# Mutating a nanobody against a HEPN domain-containing protein

The starting design was a 126-residue nanobody (VHH) modelled against helices and loops of a HEPN domain-containing protein from the Bacteroidota/Chlorobiota group.

Target sequence: MNKSIDDLIKYRIERAFETLADARILADNSSWNSCINRLYYASFYCINALLIKNNIRTHTHNGCKSKFHAEFVKTGIIDKNFGKLYSDLFDWRQEGDYADFIAFDQTTVVPLLEQTENLIKAIEKLLK

Starting nanobody: DVQLVESGGGLVQAGGSLRVSCAASGRTSSINNMGWFRQAPGKEREFVAAILLVGRSTYYADSVKGRFTISRDSAKNTVYLQMNSLKPEDTAVYYCAAGQFHVDSDGYISRRYDYWGQGTQVTVSS

Here is the predicted structure of the unmutated complex.
């Protein structure tokens, strides 16, 4: 099976939507910390696809975040609220295993579901 | 405070190729998008192609897809339009434009072109 850059990008976007669907199931079951983790990975997959499309290589989660902000958010291409969303999810997912002192709840997490879907759709438009 | 200077227009036979270029100068930090528009006599100005000034994201009008290629040289702050398989209907004044491309938090794309070049004539003879 031959894979092209376009196939890889398409696969990453599909994974982003699948991972968002997982997050919705976790939210339905009030699994808020796990939901945050899935929302992070959903956003990571679509942002990674955007970087791949633009020939921007990264090797770490921190590198991905840094390049996304520098190339797309600071330049004004992508709205700063998406930049804030990804940064918050990035920080909160690192604290997932150690976040017993920071309890995420419905009022914090449920709005992030729509925001993450909007991010994935916005990036999907940029990739076409 | 951003100046755009086009060059490379001319006369070419149908089926031929031509490359136009646009050099940007001044406060170029105020733009993230450059593109090309064209206007034939008696017609409205129409979008041709655009490029984001980061990465390789490019966009084309359907009428030119597969024939035209937009590119940039960041070292020279210059954008190019390579026009292949030219047709008489491609005859127009080609304008370089620059401005802002933005995807808002609802996912809506806005494109604003605040700066325009003088235009360069491209004539395709049969």
């Amino acid at each position: 099976m031959n894979k092209s850059i376009d196939d890889l990008i398409k696969y990453r976007i599909e994974r982003a939507f699948e991972t968002l669907a997982d997050a919705r199931i976790l939210a339905d079951n009030s699994s808020w910390n796990s939901c945050i983790n899935r929302l992070y990975y959903a956003s990571f997959y679509c942002i990674n696809a955007l970087l791949i499309k633009n020939n921007i290589r990264t090797h770490t989660h921190n590198g991905c975040k840094s390049k996304f902000h520098a190339e797309f958010v600071k330049t004004g291409i992508i709205d700063k609220n998406f930049g804030k969303l990804y940064s918050d999810l990035f920080d909160w997912r690192q604290e997932g295993d150690y976040a017993d002192f920071i309890a995420f709840d419905q009022t914090t997490v449920v709005p992030l579901l729509e925001q993450t879907e909007n991010l994935i759709k916005a990036i999907e438009k940029l990739l076409k | 405070d951003v100046q755009l200077v086009e060059s490379g227009g001319g006369l070419v036979q149908a089926g031929g190729s031509l490359r136009v270029s646009c050099a940007a100068s001044g406060r170029t930090s105020s733009i993230n998008n450059m593109g090309w528009f064209r206007q034939a006599p008696g017609k409205e100005r129409e979008f041709v192609a655009a490029i984001l000034l980061v990465g390789r994201s490019t966009y084309y009008a359907d009428s030119v897809k597969g024939r035209f290629t937009i590119s940039r040289d960041s070292a020279k702050n210059t954008v190019y339009l390579q026009m292949n398989s030219l047709k008489p209907e491609d005859t127009a004044v080609y304008y370089c434009a620059a401005g802002q491309f933005h995807v808002d938090s609802d996912g809506y794309i806005s494109r604003r072109y605040d700066y325009w070049g003088q235009g360069t004539q491209v004539t395709v003879s049969s």

All structures and binding effects described here were predicted by computation, not measured. Numbering is sequential along each chain and follows no antibody scheme.

In CDR3, Val103 formed backbone-to-backbone hydrogen bonds with target Ile77 and Asp79, while Phe101 lay against target Ile77 and Leu126. CDR2 hydrogen-bonded to target Asn54, and CDR1 to the backbone of target Thr75. Each round mutated the best design so far, called the baseline.

## Round 1: S57L and D106S

Binder Ser57 hydrogen-bonded to target Asn54, whereas Asp106 had no persistent contact. Together, S57L and D106S were predicted to be advantageous, and both entered the baseline. Leu57 rested against Asn54 without those bonds, and Ser106 grazed target Asn118. Binder Val54 and Val103 lost contact with target Ile77 and Ala122, respectively. Added nonpolar surface or removal of a charge may have helped, but neither mutation was tested alone.

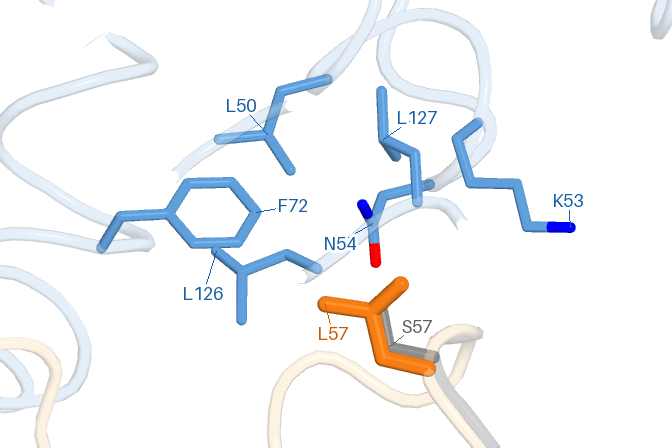
S57L (old side chain gray, new orange) with target Lys53, Asn54 and Leu126 (blue). Here and below, any dashes link polar atoms that lie close in one sampled model; the discussion ignores those that don't recur across predictions.

## Round 2: V103H

V103H replaced the valine that paired with the target backbone and touched target Leu126. It was predicted to be severely damaging, and no reliable binding arrangement emerged. A larger, polar ring probably fitted poorly in this hydrophobic spot.

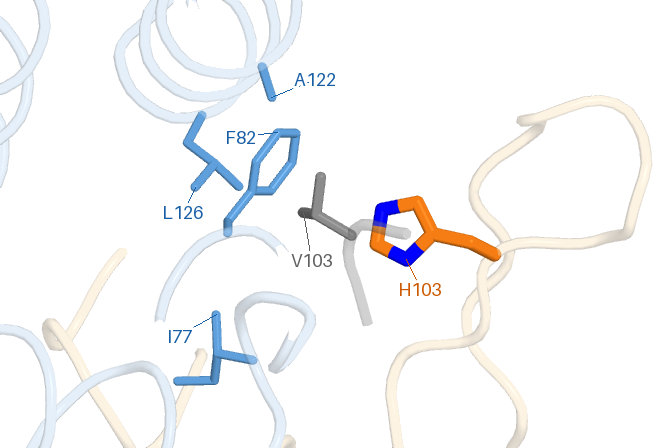
V103H overlaid on the baseline pose, with target Ile77, Phe82 and Leu126.

## Round 3: N32Q and V103F

N32Q lengthened the residue that bonded to the target's Thr75 backbone and touched Ile77, while V103F enlarged the valine beside target Leu126. The prediction was strongly damaging, with the nanobody's placement uncertain. Either mutation could have been responsible, although crowding at position 103 would agree with round 2.

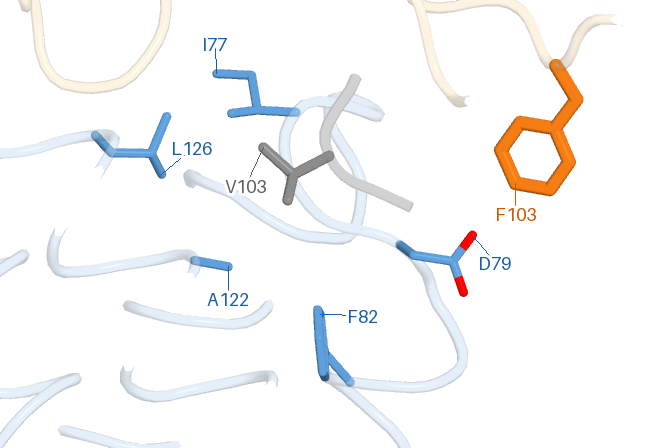
V103F overlaid on the baseline pose, with target Ile77, Phe82 and Leu126.

## Round 4: I109E

Binder Ile109 lay against target Lys125. I109E was predicted to be advantageous and was carried forward. Glu109 kept that contact, and binder Val54 regained target Ile77. The carboxylate plausibly complemented the lysine's positive charge, although no salt bridge was identified.

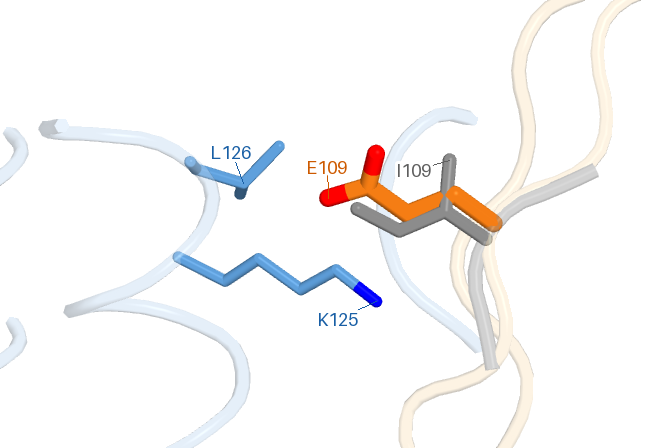
I109E with target Lys125 and Leu126.

## Round 5: V54F and S105N

Binder Val54 sat against target Glu71, Phe72 and Ile77, and Ser105 skimmed target Asp79, Asn81, Phe82 and Asn118. Combining V54F with S105N was predicted to be highly damaging and gave no dependable complex. Both mutations added bulk, so either might have crowded the interface.

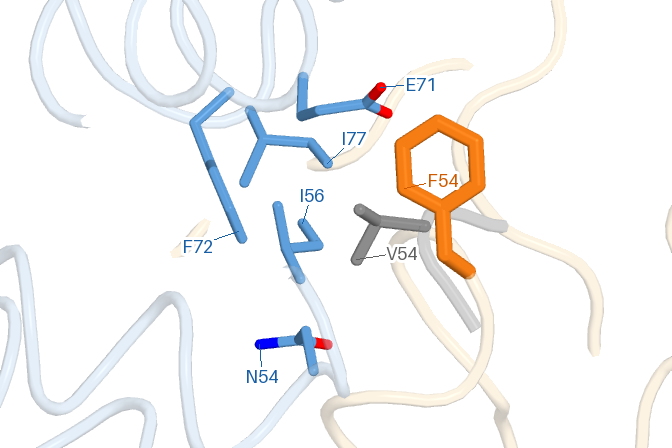
V54F overlaid on the baseline pose, with target Glu71, Phe72 and Ile77.

## Round 6: H102F

Binder His102 hydrogen-bonded to target Asp79 and the Gly76 backbone. H102F was predicted to be severely damaging. Phe102 still touched Asp79 but made neither bond. New hydrogen bonds from binder Tyr59 to the target's Leu126 backbone, and from the binder's Ser105 backbone to Asp79, did not compensate. The site apparently needed histidine's polar nitrogens as well as its ring.

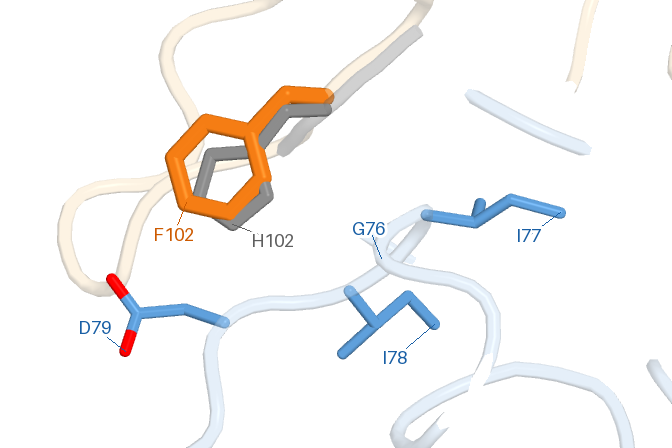
H102F with target Gly76, Ile77 and Asp79.

## Round 7: N32I

N32I changed only the asparagine that contacted target Thr75 and Ile77. The predicted effect was very damaging, leaving the binding mode unresolved. Isoleucine's side chain cannot hydrogen-bond, so losing the link to the Thr75 backbone was a likely cause.

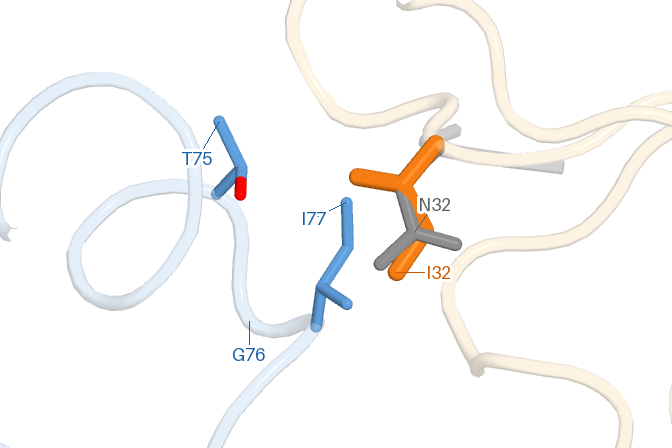
N32I overlaid on the baseline pose, with target Thr75, Gly76 and Ile77.

## Round 8: L57K and Y59F

In this baseline, binder Leu57 leaned on target Lys53 and Leu126, and Tyr59 brushed the same leucine. L57K with Y59F was predicted to be strongly damaging, and the nanobody could not be placed reliably. Repulsion between Lys57 and target Lys53 was plausible, but removing the tyrosine hydroxyl may also have mattered.

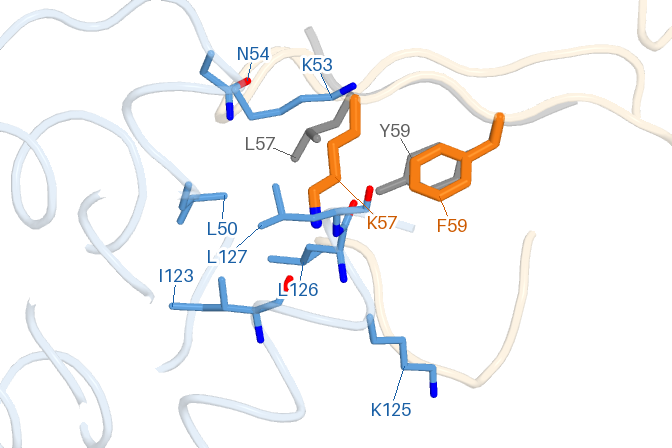
L57K and Y59F overlaid on the baseline pose, with target Lys53, Asn54 and Leu126.

## Round 9: R56E

Binder Arg56 lay along target Lys53, Asn54 and Asn55, its backbone hydrogen-bonded to Asn54. The charge reversal R56E was predicted to be advantageous and joined the baseline. Glu56 retained the Lys53 and Asn54 interactions and now hydrogen-bonded to Asn55. That bond, along with a negative charge near Lys53, probably explained the gain.

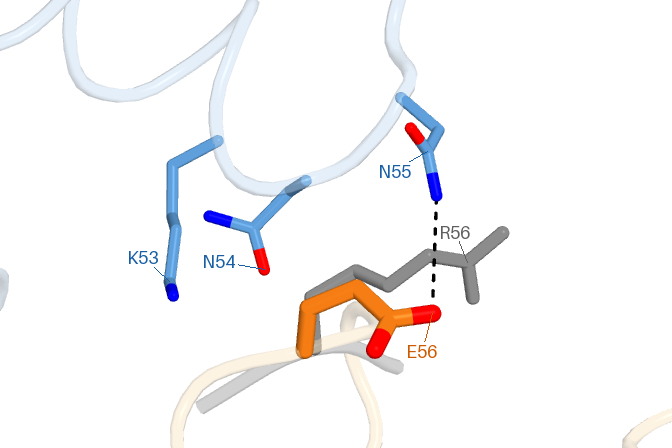
R56E with target Lys53, Asn54 and Asn55.

## Round 10: E56W

E56W exchanged the glutamate spanning target Lys53 to Asn55 for a large aromatic residue. This was predicted to be highly damaging. Trp56 preserved the Asn54 interactions but lost the Lys53 contact and the Asn55 hydrogen bond, suggesting that bulk could not replace polar complementarity.

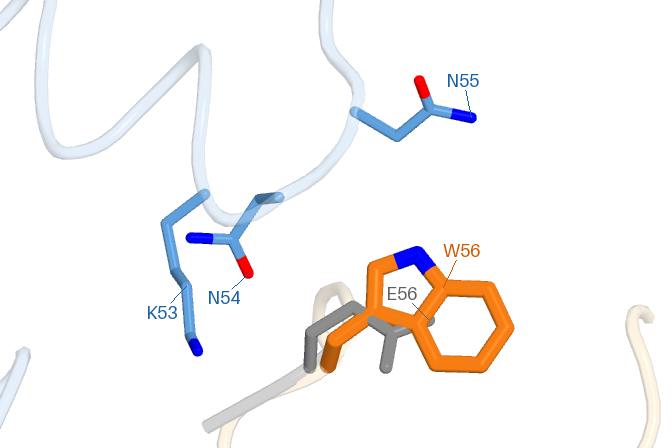
E56W with target Lys53, Asn54 and Asn55.

## Round 11: N32F and E56S

N32F and E56S replaced side chains that hydrogen-bonded to target Thr75 and Asn55, respectively. The pair was predicted to be severely damaging, with no trustworthy pose. Phenylalanine lacks asparagine's amide, and serine lacks glutamate's reach and charge, so both could have contributed.

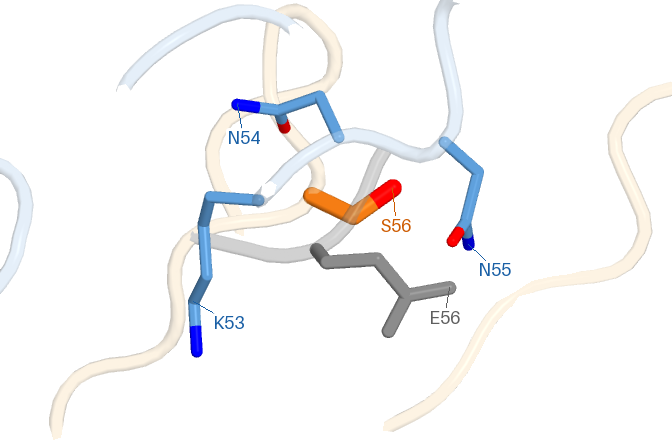
E56S overlaid on the baseline pose, with target Lys53, Asn54 and Asn55.

## Round 12: Q100R

Binder Gln100 made glancing contact with target Thr75. Q100R was predicted to be very damaging and left the complex poorly defined. So slight a contact did not explain this, though nearby target Lys74 might have repelled the arginine.

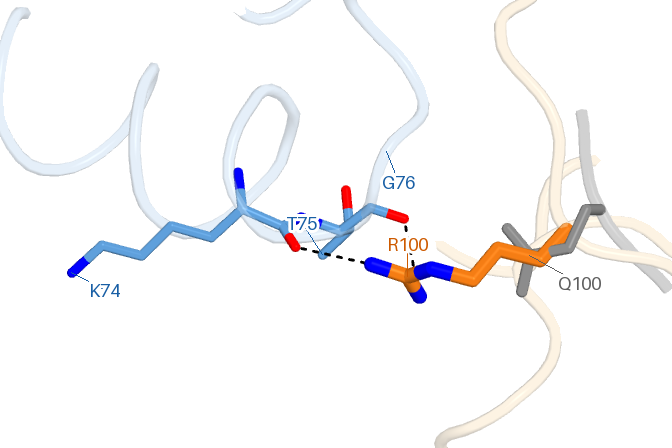
Q100R overlaid on the baseline pose, with target Lys74, Thr75 and Gly76.

## Round 13: S106H

Binder Ser106 had no lasting target contact in this baseline. Its mutation to histidine was predicted to be strongly damaging. His106 likewise found no partner, but the pose shifted and binder Glu56 lost its packing against target Asn54. Direct contacts offered no explanation, and the effect may have come through CDR3 shape.

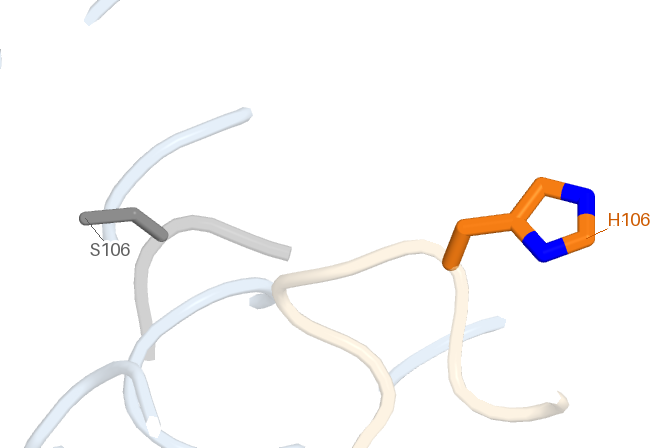
S106H with the old binder overlaid on the new pose and no target residue near enough to draw.

## Round 14: S105N

S105N, now alone, altered the serine lightly touching target Asp79, Asn81, Phe82 and Asn118. It was predicted to be severely damaging and yielded no convincing placement, perhaps because asparagine lacked room. This mutation could therefore account for round 5, leaving the effect of V54F unknown.

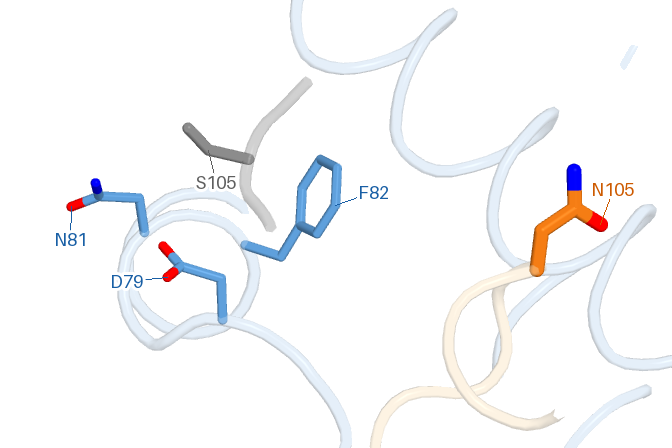
S105N overlaid on the baseline pose, with target Asp79, Asn81 and Phe82.

## Round 15: E56N and L57S

E56N neutralized the glutamate beside target Lys53 to Asn55, and L57S restored serine where leucine met target Lys53 and Leu126. The combination was predicted to be highly damaging, and its binding geometry was uncertain. Loss of charge, nonpolar contact or both may have been responsible.

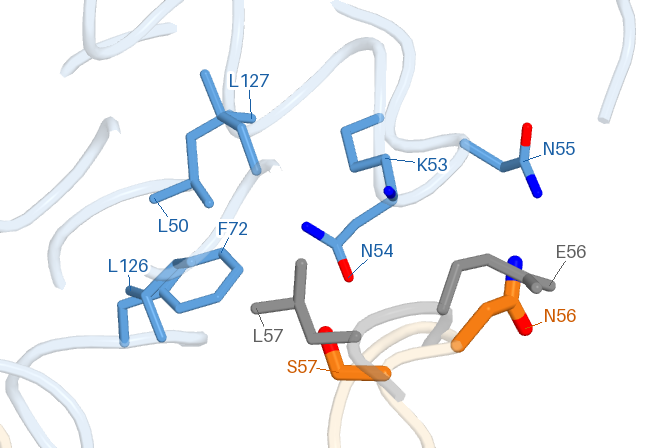
E56N and L57S with target Lys53, Asn54, Asn55 and Leu126.

## Round 16: F101L

Binder Phe101 bridged target Ile77 and Leu126. F101L was predicted to be strongly damaging, and no well-defined complex resulted. Although hydrophobic, leucine probably could not fill the space occupied by the aromatic ring.

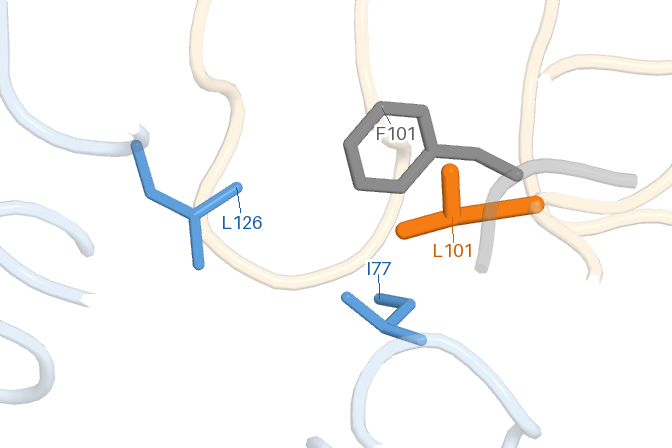
F101L overlaid on the baseline pose, with target Ile77 and Leu126.

## The final design

The best design came from round 9 and carried R56E, S57L, D106S and I109E. Together these were predicted to be highly advantageous over the start, and the interface was modelled with confidence.

Final nanobody: DVQLVESGGGLVQAGGSLRVSCAASGRTSSINNMGWFRQAPGKEREFVAAILLVGELTYYADSVKGRFTISRDSAKNTVYLQMNSLKPEDTAVYYCAAGQFHVDSSGYESRRYDYWGQGTQVTVSS

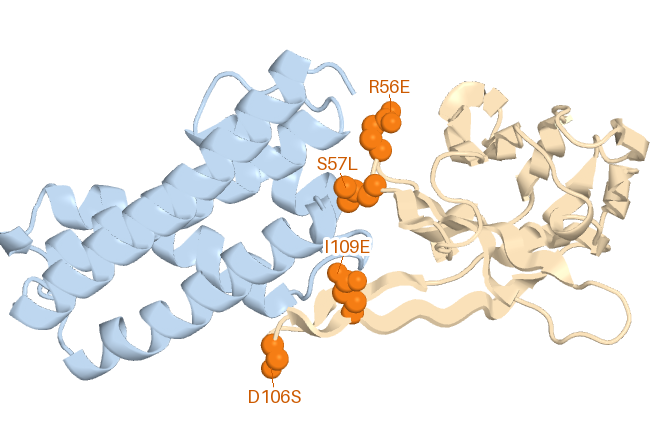
The final complex, with the target pale blue, the binder pale orange and mutated side chains as orange spheres.

## What the predictions favor

The predictions favored a CDR3 core on the target's Gly76 to Asp79 loop and Leu126: aromatic Phe101, hydrogen-bonding His102 and compact, nonpolar Val103. Binder Asn32 added a hydrogen bond to the target's Thr75 backbone, and Val54 covered target Glu71, Phe72 and Ile77. Around this core, they favored glutamates at binder positions 56 and 109, facing target Lys53 and Lys125. Nonpolar Leu57 and small Ser106 were favored as a pair.

Changes to avoid in the binder included removing hydrogen-bonding groups at 32 or 102, shrinking 101, enlarging 103, 105 or 106, and placing tryptophan at 56 or arginine at 100.